# Substitutions in a minibinder against a luciferase-like protein

The target is a luciferase-like domain-containing protein from the Terrabacteria group.

Target sequence: MDGRVWGSDAFTPLTWIAARTSTIKLGTAVAQMATRSPTTTAMHALTLDHLSGGRVMLGLGLSGPQVVEGWYGRPFPASPLASTREYVEVVRQVLRREAPVASDGRFHPLPYRGPDGTGLGKPLKPITREHEQDPAR

Starting binder sequence: SNFGELMGPNPDDGPSQKFLDDLADLVRDLQQEAEDEDERIILFVYDDDGRLAVRAFMDDDGDVILNVYDKDGNVTTLVQ

The two are predicted to dock like this:
Amino acid sequence: MDGRVWGSDAFTPLTWIAARTSTIKLGTAVAQMATRSPTTTAMHALTLDHLSGGRVMLGLGLSGPQVVEGWYGRPFPASPLASTREYVEVVRQVLRREAPVASDGRFHPLPYRGPDGTGLGKPLKPITREHEQDPAR
Amino acid sequence: SNFGELMGPNPDDGPSQKFLDDLADLVRDLQQEAEDEDERIILFVYDDDGRLAVRAFMDDDGDVILNVYDKDGNVTTLVQ
């Protein structure tokens, strides 16, 4: 499965393919973690999974420091594998949709609690399937 | 932390053995922590040229498989 087509992003081509197919599984051959917060990645995956009738599989990728800092403009984490663990833990919370998403981790805190933040963030919960299916609500 | 040693300070040498061992431990931990047996953890590691360098996952026997790619795309498979 190739999750990227013609160097485009990991999710947009899968949405087009999902609309033109009915039974095949749709997997990101990788969604790069350096490009997206874990909540954004999980929301893409949930949205595509809803649109495809449950056919989405999520593959995650790590890049090296030259790509992360040179192309994506983000600091390369001091502990990339620990950062990956935190990323996956946040993704799992979003996919479960059971509670507001929160993380006390060093690399992916939610809410953001850094000294350059406002301090106004609060835990938020993903939209439930019932809310997605009732636009009049 | 060992920032330069994670992927190796020299990309021509490929991933270090320490990185591969740590990656395998992470995959094992993440897969063992999955609450749903259908949840499969696959991690893809890319080198600084954007090429796939390692694909890591746990197989059905509980072994972690590392597919390590060289610059020409040749694959060496390690089992941990």
């Amino acid at each position: 499965m190739d999750g990227r087509v013609w160097g485009s992003d990991a999710f947009t081509p899968l949405t087009w393919i999902a609309a033109r197919t009915s039974t095949i599984k749709l997997g990101t051959a990788v969604a790069q973690m350096a490009t997206r917060s874990p909540t954004t990645t999980a929301m893409h995956a949930l949205t595509l999974d809803h649109l495809s009738g449950g056919r989405v599989m999520l593959g995650l990728g790590l890049s090296g420091p030259q790509v992360v800092e040179g192309w994506y403009g983000r600091p390369f984490p001091a502990s990339p594998l620990a950062s990956t663990r935190e990323y996956v833990e946040v993704v799992r919370q979003v996919l479960r949709r059971e509670a507001p998403v929160a993380s006390d981790g060093r690399f992916h805190p939610l809410p953001y609690r850094g000294p350059d933040g406002t301090g106004l963030g609060k835990p938020l919960k993903p939209i439930t399937r019932e809310h997605e299916q009732d636009p009049a609500r | 932390s060992n920032f330069g040693e994670l992927m190796g300070p020299n990309p021509d040498d490929g991933p270090s053995q320490k990185f591969l061992d740590d990656l395998a431990d992470l995959v094992r931990d993440l897969q063992q922590e999955a609450e749903d047996e259908d949840e499969r953890i696959i991690l893809f590691v890319y080198d600084d040229d954007g090429r796939l360098a390692v694909r890591a996952f746990m197989d059905d026997d509980g072994d972690v498989i590392l597919n390590v790619y060289d610059k020409d795309g040749n694959v060496t498979t390690l089992v941990q």

All structures and effects on binding described here come from computation, not measurement.

1. The binder's Leu30→Ala shortens a side chain in its second helix that rests against target Val88. The substitution is predicted to be harmless, but brings no gain and is not kept. Alanine loses Val88 while preserving the backbone hydrogen bond to target Arg92. Salt bridges disappear elsewhere, perhaps offset by new contacts between the binder's first strand and target Leu58 and Leu60.

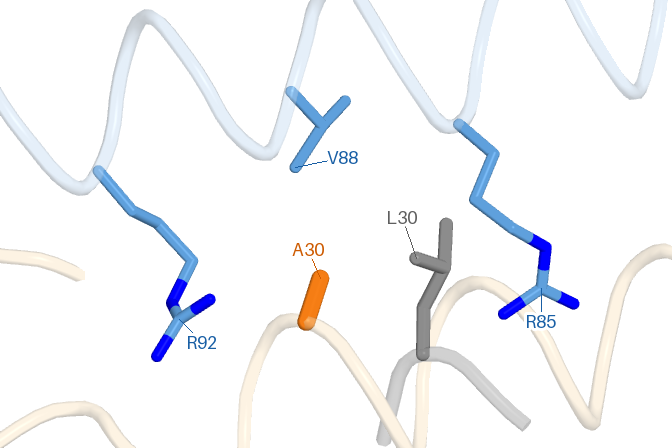
Leu30→Ala, with the old side chain in gray, the new one in orange, and target Arg85, Val88 and Arg92 in blue. The close-ups each come from a single predicted structure, whose polar contacts are dashed; a bond that most other predictions lack is treated as absent in the text.

2. Asp47→Asn neutralizes a binder loop residue that has no lasting contact with the target. Predicted binding is about the same, and the starting design stays. Asparagine finds no partner either, which may explain why the charge matters little.

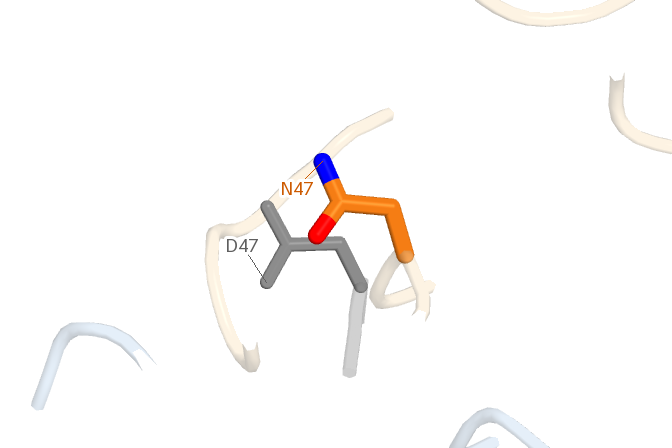
Asp47→Asn, with no target residue near enough to show.

3. Glu33→Tyr replaces a second-helix residue that forms a salt bridge with target Arg85 while lying near the negative target Glu89. The modelled interaction gets weaker, so glutamate stays. Tyrosine makes no consistent contact, and binder Glu35 also loses its bridge to target Arg96. Losing these attractions probably outweighs any relief from repulsion.

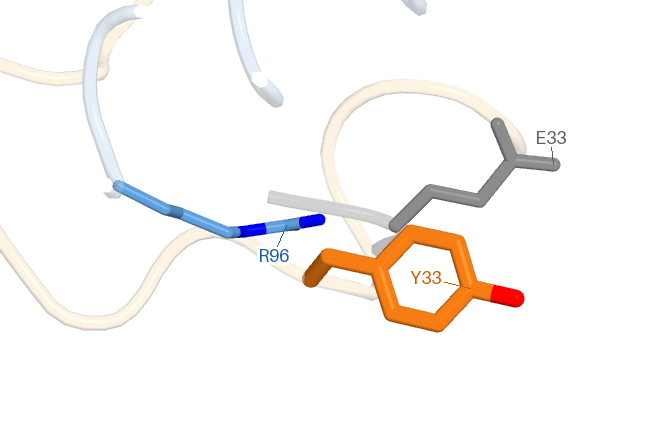
Glu33→Tyr with target Arg96, the old binder overlaid on the new pose.

4. Asp48→Val puts a small hydrophobic side chain at a loop position that touches target Gln66. Expected affinity hardly moves, and the variant is set aside. Valine only grazes target Pro65 and Gln66, suggesting that the aspartate's charge and contact are dispensable.

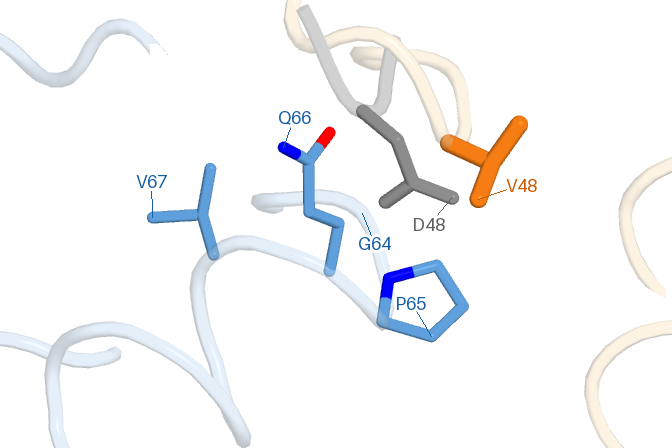
Asp48→Val beside target Gly64, Pro65, Gln66 and Val67.

5. Phe3→Trp enlarges an aromatic residue in the first helix that lies against target Pro65 and Phe76. This is predicted to stabilize the complex, and the variant becomes the best design so far. Tryptophan keeps both partners and adds target Ser63, Gly64 and Pro80, while binder Leu43 and Tyr46 reach target Leu62 and Ser63, respectively. The broader ring likely covers this largely nonpolar patch more fully.

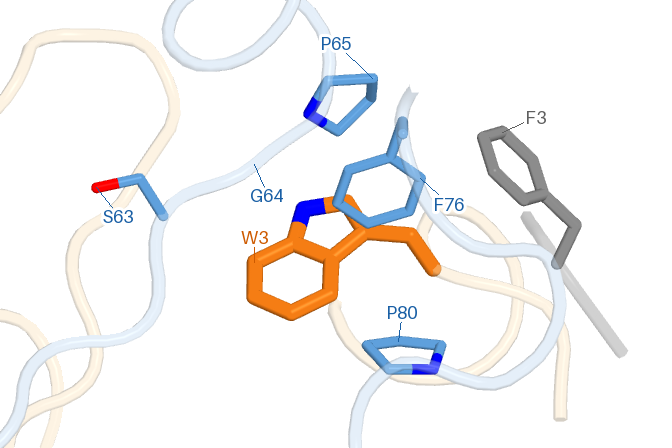
Phe3→Trp with target Ser63, Gly64, Pro65, Phe76 and Pro80, the old binder overlaid on the new pose.

6. With Trp3 in place, Val45→Met lengthens a first-strand residue that just brushes target Leu62. Predicted binding is weaker, and valine is retained. Methionine settles against Leu62, but binder Leu43 loses its own contact there. The longer chain may disturb its neighbor's fit, at a cost that new contacts with target Gly64 and Pro65 do not repay.

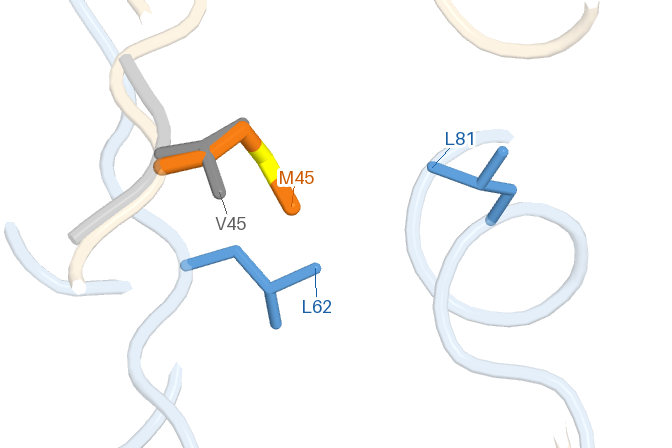
Val45→Met with target Leu62 and Leu81.

7. Ala34→Asp adds a negative charge at a loop position in slight contact with target Arg92. The predicted effect is neutral, so alanine stays. Aspartate engages nothing consistently: a nearby arginine does not guarantee a salt bridge. Binder Glu33 loses its bridge to target Arg85, possibly balanced by a new backbone hydrogen bond between binder Ile42 and target Leu58.

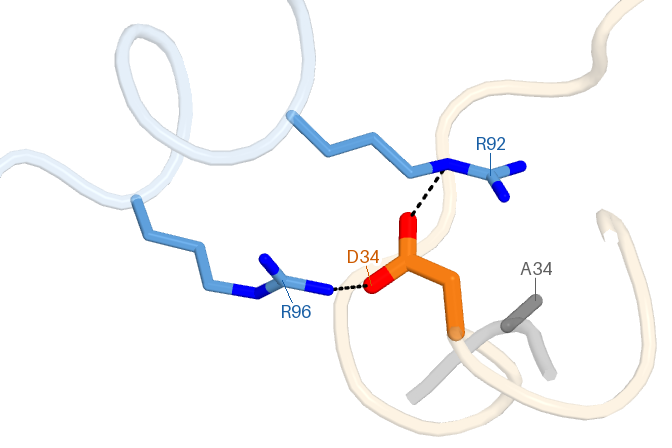
Ala34→Asp with target Arg92 and Arg96.

8. Phe44→Leu removes a first-strand ring that covers target Ala29, Val30 and Gly59, at a position whose backbone hydrogen-bonds to target Leu60 and Leu62. The substitution is predicted to be harmless, though it is not carried forward. Leucine loses Ala29 but keeps the rest, suggesting that backbone pairing and some hydrophobic cover matter more than aromaticity.

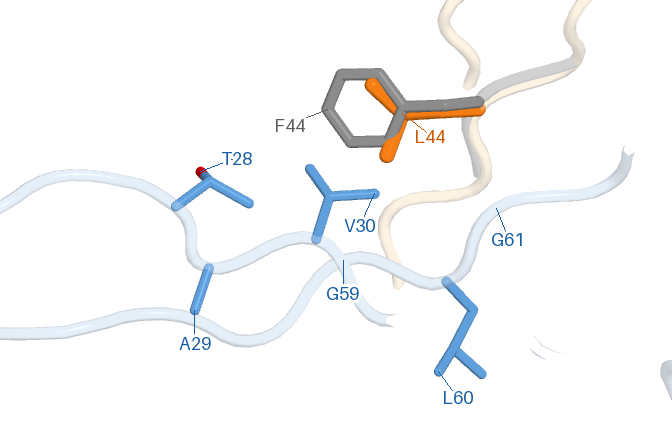
Phe44→Leu with target Thr28 to Val30 and Gly59 to Gly61.

9. Phe19→Leu trims a second-helix side chain that leans on target Leu81. The modelled interaction is about as strong as before, and phenylalanine remains. Leucine scarcely reaches Leu81, a loss that may be tolerable because binder Leu26 also covers that residue.

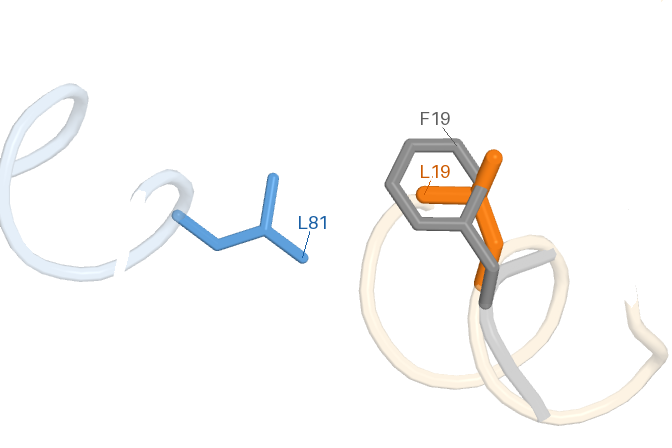
Phe19→Leu with target Leu81.

10. Asp48→Ile returns to the loop residue that touches target Gln66. The substitution is expected to reduce affinity and is dropped. Isoleucine contacts target Pro65 instead, and binder Trp3 and Tyr46 both lose target Ser63. Since valine was tolerated, extra bulk is a likelier cause than lost charge, although valine was tried before Trp3 was present.

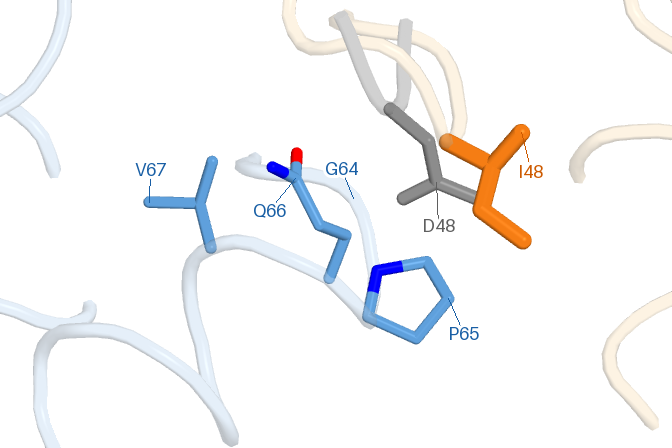
Asp48→Ile beside target Gly64, Pro65, Gln66 and Val67.

11. Ile41→His places a polar ring in the first strand, where isoleucine makes only glancing contact with target Arg92. Predicted binding is far weaker, so isoleucine stays. Histidine hydrogen-bonds to Arg92, while binder Leu43 and Asp48 lose target Leu62 and Gln66, respectively. These contacts do not readily explain so large a drop; histidine may simply fit poorly where a branched hydrophobic residue supports the strand.

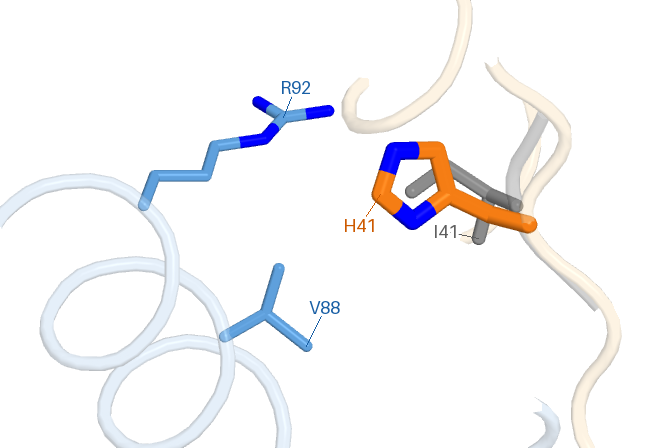
Ile41→His with target Val88 and Arg92.

12. Glu35→Lys reverses the charge of a loop residue that forms a salt bridge with target Arg96. The substitution is predicted to be helpful and joins Trp3 in the best design so far. Lysine lies against Arg96 despite their shared charge and bridges to target Glu98. Binder Glu33 and Glu39 gain backbone hydrogen bonds to target Arg96 and Arg92, respectively. The benefit may come from the whole loop settling differently, even though binder Asp38 now approaches the negative target Asp49.

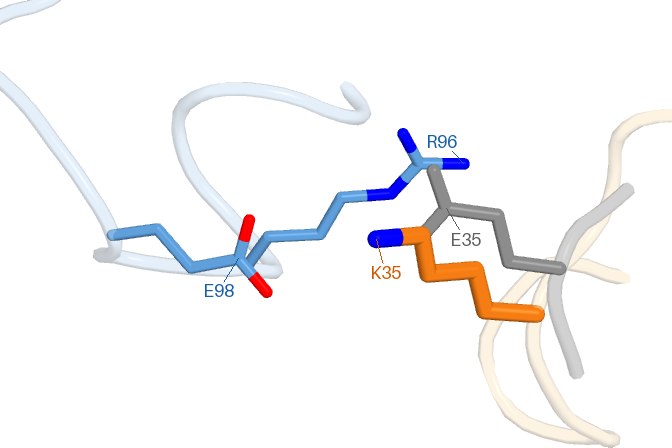
Glu35→Lys with target Arg96 and Glu98.

13. Asp38→Arg reverses the charge of that loop residue near target Asp49. The modelled interaction gets stronger, making this variant the best design so far. Arginine lies against target Asp49 and Leu95 and hydrogen-bonds to the Leu95 backbone. Removing repulsion between the acids and adding reach probably outweigh its closeness to the positive target Arg129.

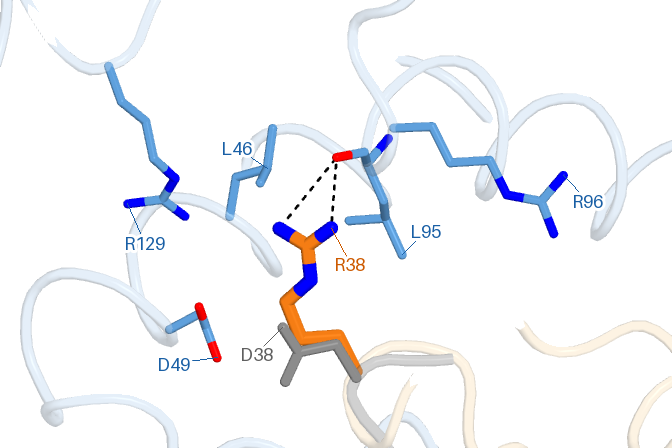
Asp38→Arg with target Leu46, Asp49, Leu95, Arg96 and Arg129.

14. Phe44→Tyr adds a hydroxyl to the strand ring covering target Ala29, Val30 and Gly59. Expected affinity is essentially unchanged, and phenylalanine stays. Tyrosine keeps the same contacts and backbone hydrogen bonds. As with leucine, preserving the pairing and a nonpolar surface seems sufficient.

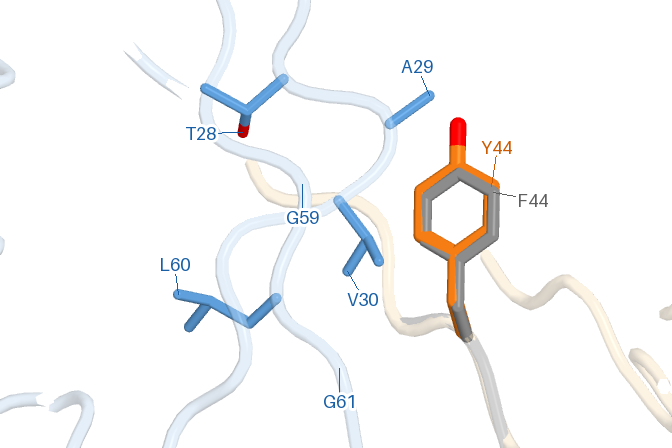
Phe44→Tyr with target Thr28 to Val30 and Gly59 to Gly61.

15. Gly50→Asn gives a side chain to a loop position that skims target Val67. Predicted binding holds level, and the substitution is not kept. Asparagine makes fuller contact with Val67, but a polar amide probably gains little against a hydrophobic side chain.

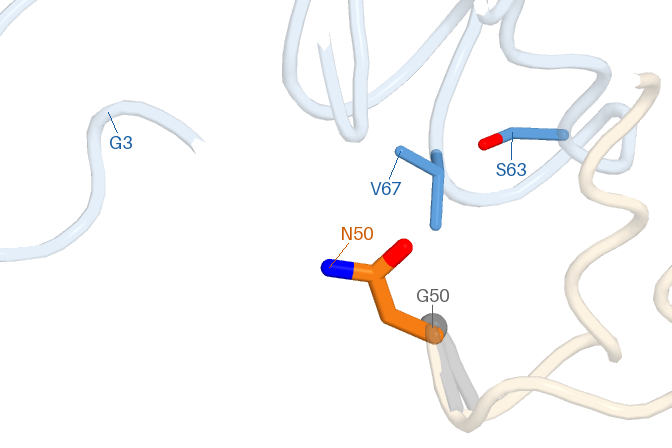
Gly50→Asn with target Gly3, Ser63 and Val67.

16. Arg51→Gln removes a positive charge from a loop residue with no regular partner on the target. It is predicted to be harmless without being helpful, so arginine remains. Glutamine is equally unengaged, suggesting that this position contributes little to the interface.

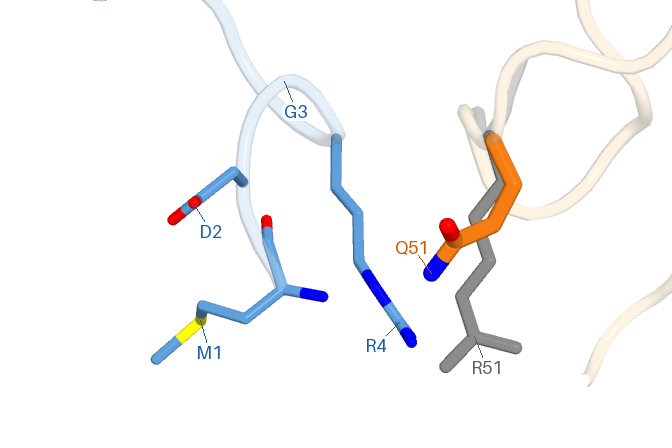
Arg51→Gln with target Met1, Asp2, Gly3 and Arg4.

The best design overall carries Phe3→Trp + Glu35→Lys + Asp38→Arg. Its predicted binding is far stronger than that of the starting design, and its interface is modelled with confidence.

Final binder sequence: SNWGELMGPNPDDGPSQKFLDDLADLVRDLQQEAKDERERIILFVYDDDGRLAVRAFMDDDGDVILNVYDKDGNVTTLVQ

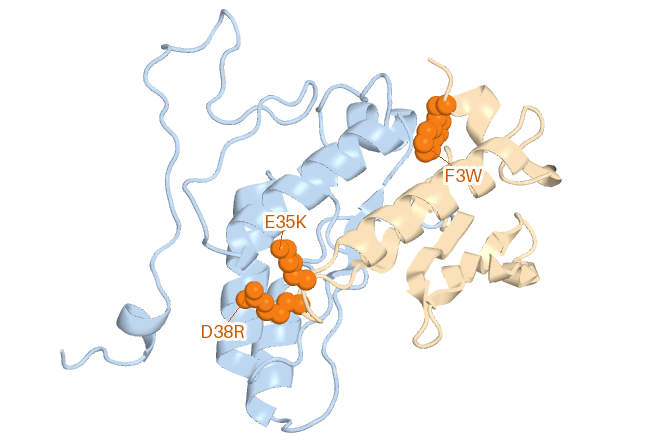
The final complex, with the target in pale blue, the binder in pale orange, and side chains that differ from the start as orange spheres.

The predictions favor a binder that pairs a strand with the target's own, here through backbone hydrogen bonds from binder Ile42, Phe44 and Tyr46 to the target stretch from Leu58 to Leu62. Largely hydrophobic side chains suit this strand. Binder position 44 accepts leucine, phenylalanine or tyrosine, whereas the branched Ile41 and Val45, against target Val88 and Leu62, fare better than the replacements tried.

Around the strand, the models favor a broad aromatic residue at binder position 3, covering target Pro65, Phe76 and Pro80. The binder's second helix lays Phe19, Leu26 and Leu30 along target Leu81, Thr84 and Val88, although positions 19 and 30 each tolerate a smaller residue. Its acidic Asp29 and Glu33 pair with target Arg85. The following loop does best with mixed charges: binder Glu39 bridges to target Arg92 and Arg96, while long, positive side chains suit positions 35 and 38. The bridge from binder Lys35 to target Glu98 is absent from the final model, so that pair alone is unlikely to explain the preference.

The predictions argue against histidine at binder position 41 above all, and also against methionine at 45, isoleucine at 48 and tyrosine at 33. Each of these variants gains a contact somewhere while giving up another, so a new contact should always be weighed against what it displaces.